Side-chain replacements in an antibody Fv modelled against an isoaspartyl peptidase

A lone tryptophan stands among the aspartates of a helical stretch in the target, an isoaspartyl peptidase from Oscillospiraceae. This stretch and nearby loops form the site considered here. All structures and effects on binding are computed, and none has been tested by experiment.

Target sequence: MKYIVHKRFKNKAICGDVNLPALTECESYDGFITYEGKTICCETSENAHQYFSRNDDGMGMVRGHLTQSIQKALSKRDSDYQDRWDMVWDDNVCKKYKRTDYEDYWLWNHEFFHASIDDLRHIAQLVGVKEVM

Starting Fv: VH: DVQLQESGPSLVKPSQTLSLTCSVTGDSITSRSWSWIRKFPGNRLEYMGYVLIRGSAEYNPSLKSRISITRDTSKNQYYLDLNSVTTEDTATYYCANRALDYWGQGTLVTVSA VL: DIVLTQSPATLSVTPGNSVSLSCRASQSIIDFLHWYQQKSHESPRLLIKYAETLVSGIPSRFRGRGRGTRFRLSINSVETEDFGMYFCQQSIRRINTFGGGTKLEIK

The two are predicted to dock like this:
């Protein structure tokens, strides 16, 4: 599977400290994101979700932007915070990406970070992301 | 700015339905969710429920069998109906937005024979 | 359900002194805790949102701190207008809950 770095990754990888600029192309092997033969992280890890996007369709930068923008919009502590989350809880597209082992709490499952661009645009519009790509 | 005002009876007999209206000015009733809260004698606050932007409602489980929260978008009002009241429902009733940063003045409702 | 426990129930203070009010949650609510003031014959007034953010128009002598299960509201140099009830409220669940309140009264 092809991946792209959507946000500079300057962290400790499995192989040691790395500095991967945005737009760096990576590949997965045996469930790990790799670059130039070096193992970076598990593709289901928090680091993978935060800094890398699936890019087999060439849409990895858009996918990364959308998932980060959705999470940023949902984290905004304003008077609309609860209303945004209420819309997520009741939305059939969002429900496809909810972790099912947490009934009282919303966490995005792994598939959210690999979701179709159509689904991500829907969710972005629902939660009030401005200038949806 | 957003203003909320409760209206309705101040005295209700046991077993009757308590019905209150909240009139909202300065915002559209469909732009956000709107809540009902009550304060019992002794200063205990209870969040009763809210009507969502889409018009459905969520209720405190302790009240779920007796409560209805609805709205009328043409009047810019939302409503509380509490069925089968007892003296334990005597409280000051407040309307508020979902975030609880805008509150009505409150209305005391006494349930007494 | 998330239970919020406020202490003390009553706090007597001479104006000019500082006080601190406690709110504890039965489980982690992260920073989804808000503080309200209610004076006699008035509606609750939001003072602090999201544990530590002072609401516009609220005096800077009010300060919120906390995260997880332990939260405090501080009032530096209490003024006579500050006497009344203080409530904490959680918003991490769709149905909110309130603490039992702390009455701030003149000593």
């Amino acid at each position: 599977m092809k991946y792209i770095v959507h946000k500079r990754f300057k962290n400790k990888a499995i192989c040691g400290d790395v500095n991967l600029p945005a737009l760096t192309e990576c590949e997965s092997y045996d469930g790990f994101i790799t670059y130039e033969g070096k193992t970076i992280c598990c593709e289901t890890s928090e680091n993978a979700h935060q800094y890398f996007s699936r890019n087999d369709d060439g849409m990895g930068m858009v996918r990364g932007h959308l998932t980060q923008s959705i999470q940023k919009a949902l984290s905004k502590r304003d008077s609309d915070y609860q209303d945004r989350w209420d819309m997520v809880w009741d939305d059939n597209v969002c429900k496809k990406y909810k972790r099912t082992d947490y009934e009282d709490y919303w966490l995005w499952n792994h598939e959210f970070f690999h979701a179709s661009i159509d689904d991500l645009r829907h969710i972005a519009q629902l939660v009030g992301v401005k200038e949806v790509m | 700015d957003v203003q909320l005002q409760e209206s309705g009876p101040s005295l209700v007999k046991p077993s009757q339905t308590l019905s209150l209206t909240c009139s909202v000015t300065g915002d559209s009733i469909t732009s956000r969710s709107w809540s009902w809260i009550r304060k019992f004698p002794g200063n205990r606050l209870e969040y009763m429920g809210y009507v969502l932007i889409r018009g459905s409602a969520e209720y405190n489980p302790s009240l779920k069998s007796r409560i209805s929260i609805t709205r009328d978008t043409s009047k810019n009002q939302y409503y509380l109906d509490l069925n089968s009241v007892t003296t334990e429902d005597t409280a000051t009733y407040y309307c508020a937005n979902r975030a609880l940063d805008y509150w009505g003045q409150g209305t005391l409702v006494t349930v007494s024979a | 359900d998330i239970v919020l426990t406020q202490s003390p129930a009553t706090l007597s203070v001479t104006p000019g002194n500082s006080v601190s009010l406690s709110c504890r949650a039965s489980q982690s609510i992260i920073d989804f805790l808000h503080w309200y003031q209610q004076k006699s014959h008035e509606s609750p007034r939001l003072l602090i949102k999201y544990a530590e953010t002072l609401v516009s128009g609220i005096p800077s002598r009010f300060r919120g701190r906390g995260r997880g299960t332990r939260f405090r509201l501080s009032i530096n140099s209490v003024e006579t207008e500050d006497f009344g009830m203080y409530f904490c409220q959680q918003s991490i669940r769709r149905i909110n809950t309130f603490g039992g309140g702390t009455k701030l009264e003149i000593k």

Binder residues are marked HC (heavy chain) or LC (light chain) and numbered sequentially along each chain, while unmarked residues are the target's. Each round modifies the baseline, meaning the best design so far, and is compared with it.

Round 1. LC Ile30Ser replaces a CDR-L1 residue that only grazes Tyr105. The predicted direction of binding is level, and the baseline stands. The serine brushes Arg77 instead. Neither side chain engages the target closely, which probably explains why swapping a hydrophobic group for a small polar one matters little.

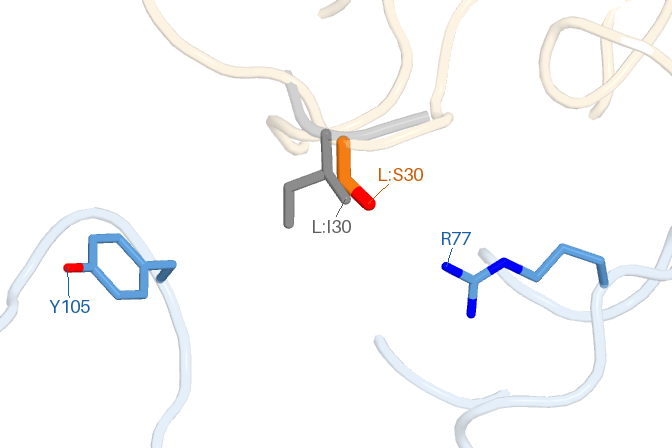
LC Ile30Ser near Arg77 and Tyr105, with the old side chain in gray, the new one in orange and target residues in blue. The close-ups each come from a single predicted structure, whose polar contacts are dashed; only those that persist from model to model count as bonds in the text.

Round 2. HC Ser33Arg + HC Arg98Phe + HC Asp101Glu + LC Tyr50Lys alters three loops. HC Ser33 (CDR-H1) hydrogen-bonds to Asp83 through backbone and side chain. In CDR-H3, HC Arg98 lies against Gln82 and Asp83 and forms a salt bridge with Asp86, while HC Asp101 hydrogen-bonds to Ser79. LC Tyr50 (CDR-L2) rests on Arg77 and Tyr81 and hydrogen-bonds to the Asp78 backbone. Relative to the baseline, the set greatly weakens the predicted association and is discarded. No reliable binding arrangement emerges. Losing both a salt bridge and an aromatic contact is a plausible cause, but no single replacement can be blamed.

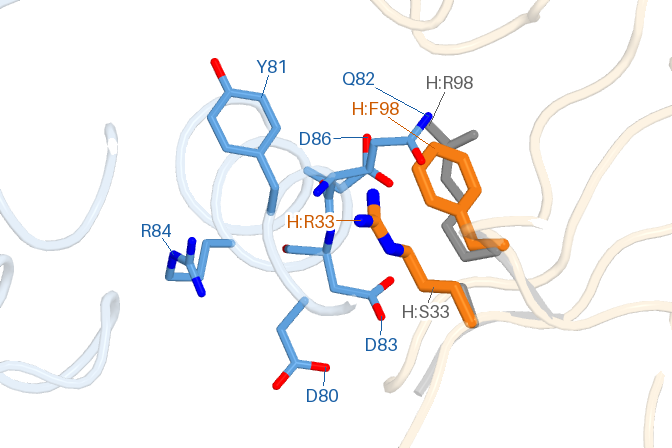
HC Ser33Arg + HC Arg98Phe, laid onto the earlier design's pose, beside target residues Asp80 to Arg84 and Asp86.

Round 3. HC Arg32Glu reverses the charge of a CDR-H1 residue in marginal contact with Asp83. Compared with the baseline, it is predicted to reduce affinity sharply and is not kept. The Fv can no longer be placed with confidence. A carboxylate here would face Asp80 and Asp83, so repulsion is the likely reason, however light the original contact.

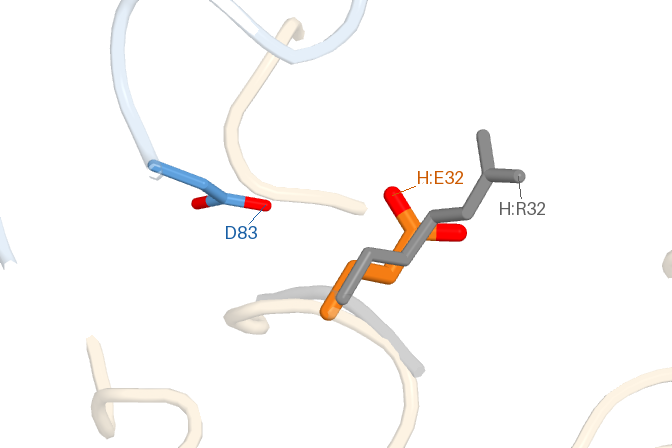
HC Arg32Glu beside Asp83.

Round 4. LC Tyr50Arg replaces the ring that lies on Arg77 and Tyr81 and bonds to the Asp78 backbone. Carrying it, the binder is expected to attach far less firmly, so the tyrosine stays. The modelled complex has no dependable geometry. Although the site is acidic overall, this position faces Arg77, and a cation, like the lysine of round 2, probably meets repulsion where a ring could pack.

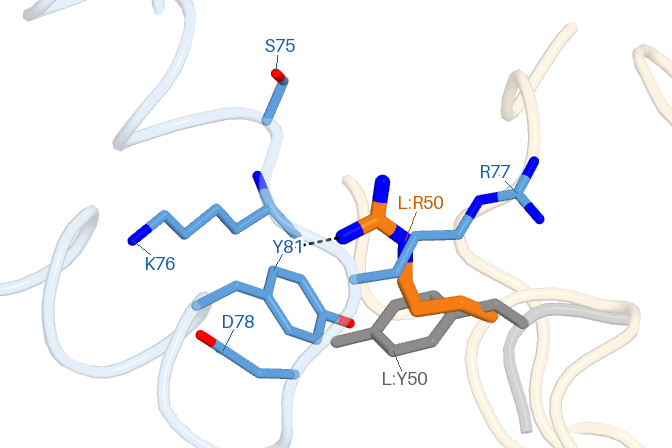
LC Tyr50Arg with Ser75, Lys76, Arg77, Asp78 and Tyr81.

Round 5. HC Tyr50Arg makes the same exchange in CDR-H2, where the tyrosine packs against Asp86 and hydrogen-bonds to it. Here predicted binding improves, and the variant becomes the baseline. The arginine forms a salt bridge with Asp86. This charge pairing apparently outweighs the loss of the HC Ala99 and HC Asp101 contacts with Ser79 and of LC Phe32 packing on Arg77. The contrast with round 4 suggests that the nearest target charge matters more than the site's net charge.

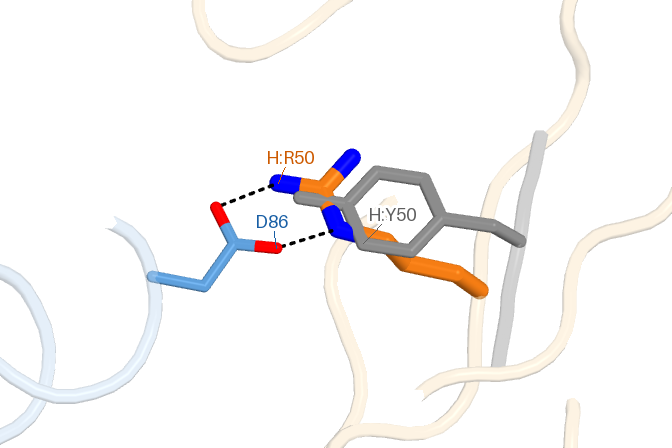
HC Tyr50Arg beside Asp86.

Round 6. HC Arg98Tyr + LC Tyr50Arg replaces an arginine that now lies along Gln82, Asp83 and Asp86, bridging to the last, and a tyrosine resting on Arg77. The predicted direction of binding is steeply downward, and the pair is dropped. No credible pose results. LC Tyr50Arg was already as damaging alone, so the cost of removing HC Arg98 cannot be read from this round.

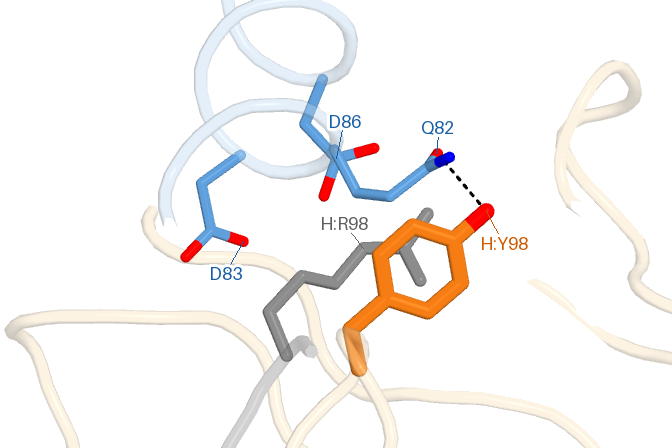
HC Arg98Tyr with Gln82, Asp83 and Asp86.

Round 7. HC Leu52Ile + LC Phe32Leu changes a CDR-H2 leucine touching Asp86 and Asp90 and a CDR-L1 ring touching Tyr81. The pair leaves the predicted association essentially unaltered and is not adopted. The isoleucine retains the Asp86 contact, and the new leucine still meets Tyr81. Elsewhere, HC Arg32 pairs with Asp83, HC Ser33 bonds to Asp86, and HC Arg50 packs against Asp86, without net benefit. Both replacements stay hydrophobic and seem to do much the same job as before.

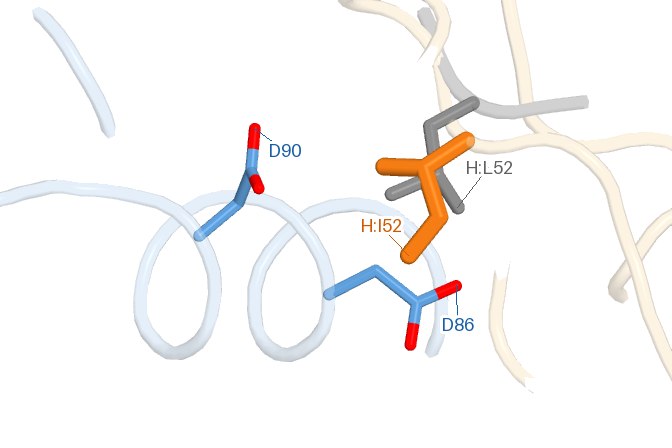
HC Leu52Ile with Asp86 and Asp90.

Round 8. LC Ile92Thr replaces a CDR-L3 residue packed against Tyr105. It is predicted to preserve affinity, and the baseline is unchanged. The smaller, more polar threonine only skims Asp104 and Tyr105, suggesting that close packing at this position contributes little.

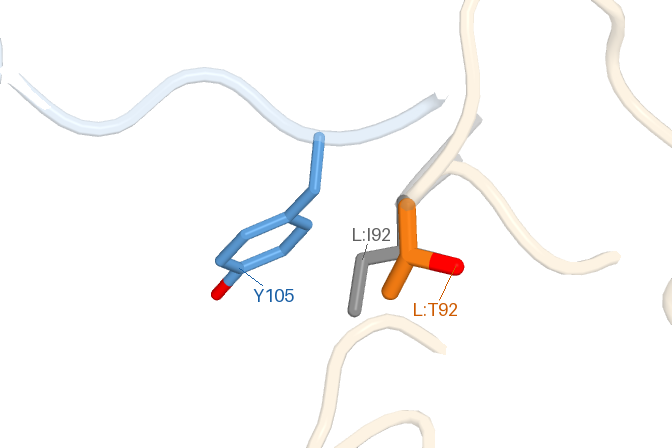
LC Ile92Thr beside Tyr105.

Round 9. HC Arg32Phe replaces an arginine that, in the current baseline, forms a salt bridge with Asp80. With the phenylalanine, the binder is expected to attach less firmly, and the arginine is retained. The ring makes only glancing contact with Asp80 and Asp83. Together with round 3, this gives an order consistent with electrostatics: positive is best, neutral is poorer, and negative is much poorer.

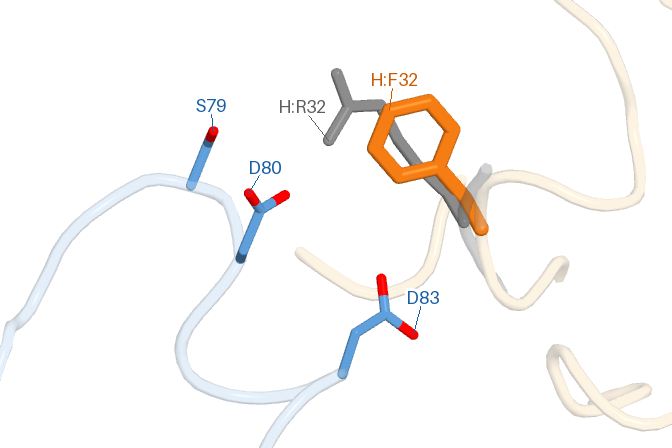
HC Arg32Phe with Ser79, Asp80 and Asp83.

Round 10. HC Asp101Glu + LC Phe32Leu lengthens a CDR-H3 side chain that has had no stable target contact since round 5 and replaces the ring on Tyr81. Modelled binding improves, and both replacements enter the baseline. The glutamate packs against Ser79 and hydrogen-bonds to it, while the leucine keeps the Tyr81 contact. LC Tyr50 regains its bond to the Asp78 backbone, and LC Ser91 and LC Asn96 engage Gln82, although LC Arg93 loses a salt bridge with Asp104. The extra reach of glutamate is an attractive explanation, since the leucine brought no evident gain in round 7, but neither replacement is tested alone.

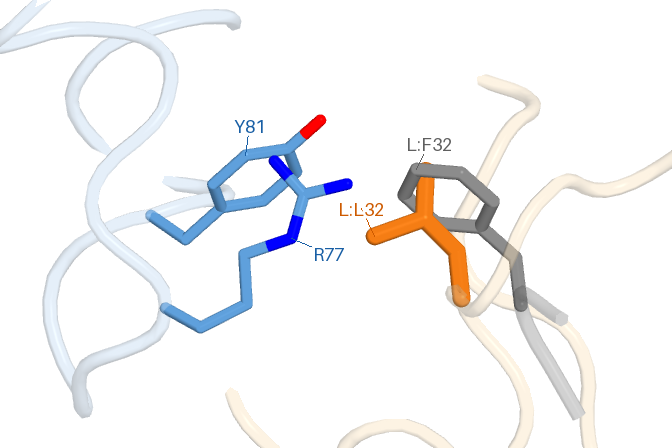
LC Phe32Leu with Arg77 and Tyr81.

Round 11. HC Leu52Ser + HC Arg54Gly trims two CDR-H2 residues, a leucine against Asp86 and an arginine that now just reaches Asp91 and Leu126. The predicted direction of binding is flat, so the baseline holds. The serine lightly touches Asp90, and the glycine makes no lasting contact. Both original side chains appear dispensable in this setting.

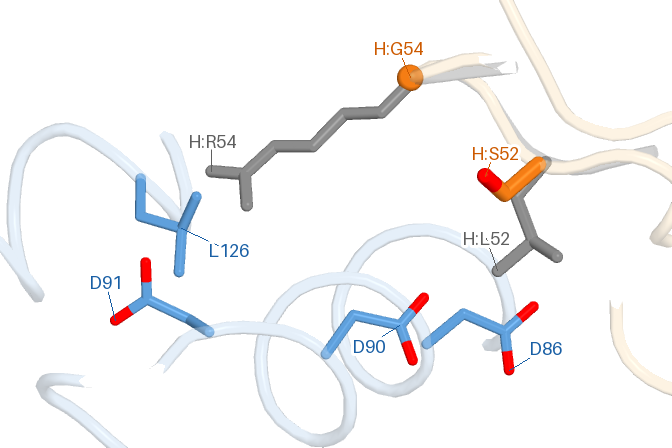
HC Leu52Ser + HC Arg54Gly with Asp86, Asp90, Asp91 and Leu126.

Round 12. HC Leu52Ser alone removes the leucine lying on Asp86. Relative to the baseline, the predicted association is about the same, and the replacement is not taken up. The serine finds no steady partner, and the hydrogen bonds from HC Arg98 and LC Asn96 to Gln82 lapse. A hydrocarbon against a carboxylate probably offers little to lose.

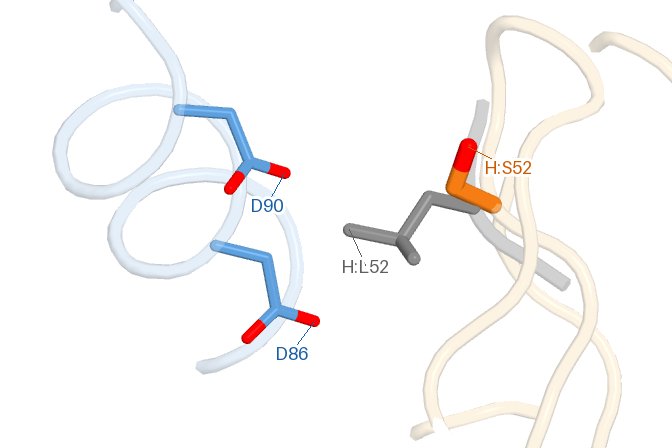
HC Leu52Ser with Asp86 and Asp90.

Round 13. HC Ser33Pro + LC Ser91Asp replaces the serine that hydrogen-bonds to Asp83 through backbone and side chain, along with a CDR-L3 serine against Gln82. The pair is predicted to reduce affinity greatly and is rejected. The proline packs on Asp86, the aspartate bonds to Gln82, and HC Arg54 engages Asp90. However, the HC Arg50 salt bridge disappears, as does packing by HC Leu52 and HC Ile53. Proline has neither a backbone NH nor a hydroxyl to offer Asp83, and aspartate brings negative charge to an acidic surface, so either could be responsible.

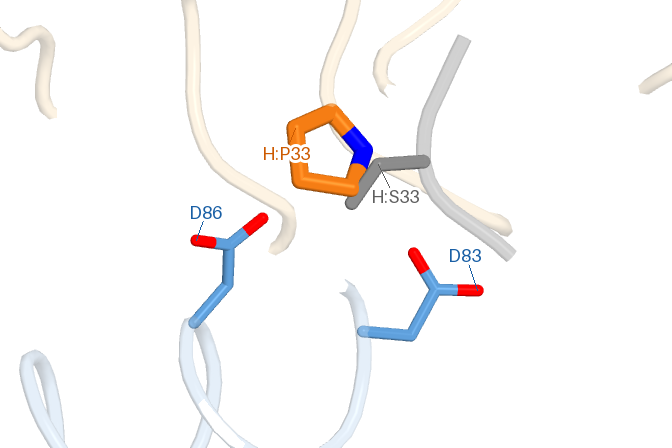
HC Ser33Pro with Asp83 and Asp86.

Round 14. HC Leu52Ile + LC Ser91Leu changes the leucine on Asp86 and enlarges the serine on Gln82. Carrying both, the binder is expected to attach about as firmly as the baseline, which is retained. The isoleucine touches Asp86 and Asp90, and the new leucine lies against Gln82. The neighbouring contacts gained in round 7 reappear, while HC Ile53 leaves Asp83 and HC Arg98 loses its bond to Gln82. Gains and losses seem to cancel, and there appears to be room for a larger residue at LC 91.

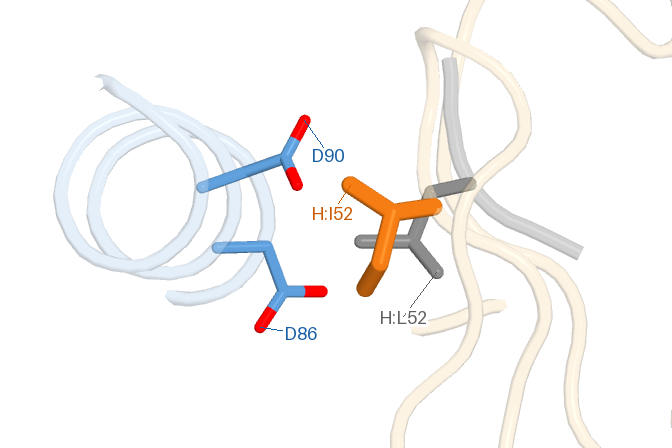
HC Leu52Ile with Asp86 and Asp90.

Round 15. HC Arg50Tyr + HC Leu52Ser + HC Ile53Ala + LC Ile92Asn restores the original tyrosine in place of the arginine bridging to Asp86. It also replaces hydrophobic residues lying on Asp86, Asp83 and Tyr105, respectively. Predicted binding improves, and the whole set joins the baseline. HC Tyr50 again packs on and bonds to Asp86, and HC Ser52 and the unchanged HC Ser56 hydrogen-bond to Asp90. HC Ala53 has no persistent contact, and LC Asn92 only brushes Tyr105. The HC Ser33 side chain shifts from Asp83 to Asp86, while HC Arg98 gains packing on Asp86 and loses its bond to Gln82. A smaller, more polar CDR-H2 may suit the carboxylates better. The gain belongs to the combination, since HC Leu52Ser was neutral alone and arginine beat tyrosine at HC 50 in the earlier setting.

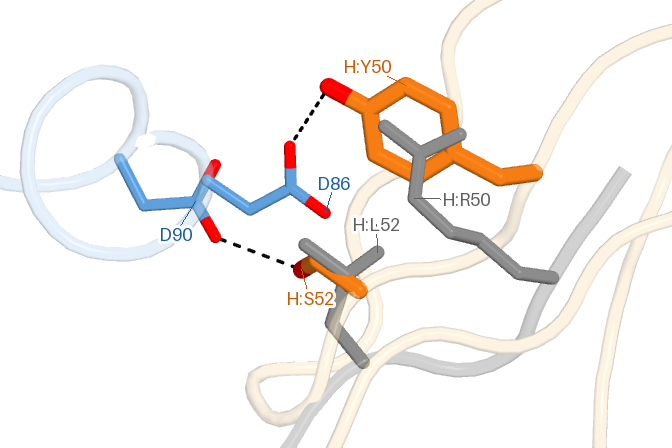
HC Arg50Tyr + HC Leu52Ser with Asp86 and Asp90.

Round 16. LC Ser91Asn places an amide where serine rests against Gln82. The predicted direction of binding is downward, and the serine remains. The asparagine still meets Gln82, but the heavy-chain contacts rearrange. HC Ser33 returns from Asp86 to Asp83, HC Arg98 pairs with Asp83, and HC Ala99 touches Ser79, while the HC Arg32 bridge to Asp80 and the HC Ser52 bond to Asp90 are lost. Those losses may account for the decline. The local contact does not, and bulk alone is a doubtful cause because leucine was tolerated in round 14.

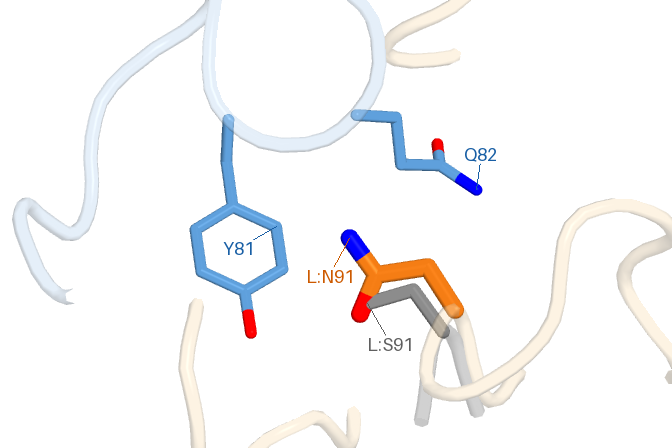
LC Ser91Asn with Tyr81 and Gln82.

The best design is that of round 15. It differs from the start by HC Leu52Ser + HC Ile53Ala + HC Asp101Glu + LC Phe32Leu + LC Ile92Asn, and is predicted to bind far better, with a confidently modelled interface.

Final Fv: VH: DVQLQESGPSLVKPSQTLSLTCSVTGDSITSRSWSWIRKFPGNRLEYMGYVSARGSAEYNPSLKSRISITRDTSKNQYYLDLNSVTTEDTATYYCANRALEYWGQGTLVTVSA VL: DIVLTQSPATLSVTPGNSVSLSCRASQSIIDLLHWYQQKSHESPRLLIKYAETLVSGIPSRFRGRGRGTRFRLSINSVETEDFGMYFCQQSNRRINTFGGGTKLEIK

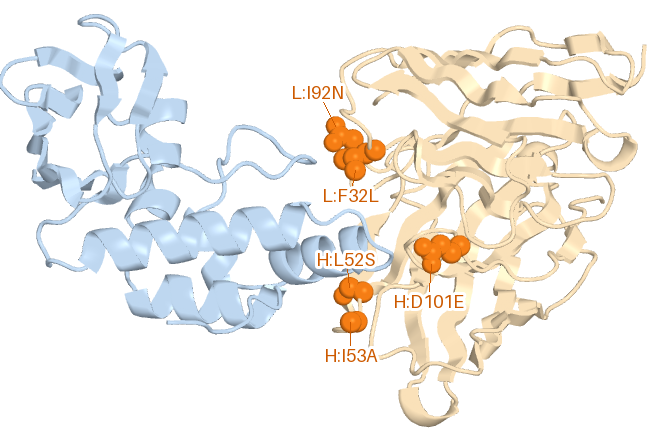
The whole final complex, with the target in pale blue, the binder in pale orange and side chains that differ from the start as orange spheres.

The predictions favor a binder that meets the acidic helix with positive charges and hydrogen-bond donors. Arginine at HC 32, pairing with Asp80 and Asp83, has the most direct support. HC Ser33 and HC Arg98 also engage Asp83 and Asp86, though their replacements are tested only in combination. At HC 50, Asp86 accepts arginine or tyrosine depending on the neighbours, and tyrosine accompanies the small CDR-H2 residues that present HC Ser52 and HC Ser56 to Asp90.

Along the adjoining stretch, the models favor an aromatic LC Tyr50 against Arg77 and Asp78, with HC Glu101 reaching Ser79, LC Leu32 on Tyr81 and LC Ser91 on Gln82. LC Asp31 pairs with Arg77, LC Arg93 lies on Asp104 and Tyr105, and LC Arg94 covers Trp89, but these three are never varied. LC 30, LC 92, HC 52 and HC 54 appear tolerant. The predictions argue against an acidic or neutral aromatic residue at HC 32, a cation at LC 50, asparagine at LC 91, and proline at HC 33 combined with aspartate at LC 91.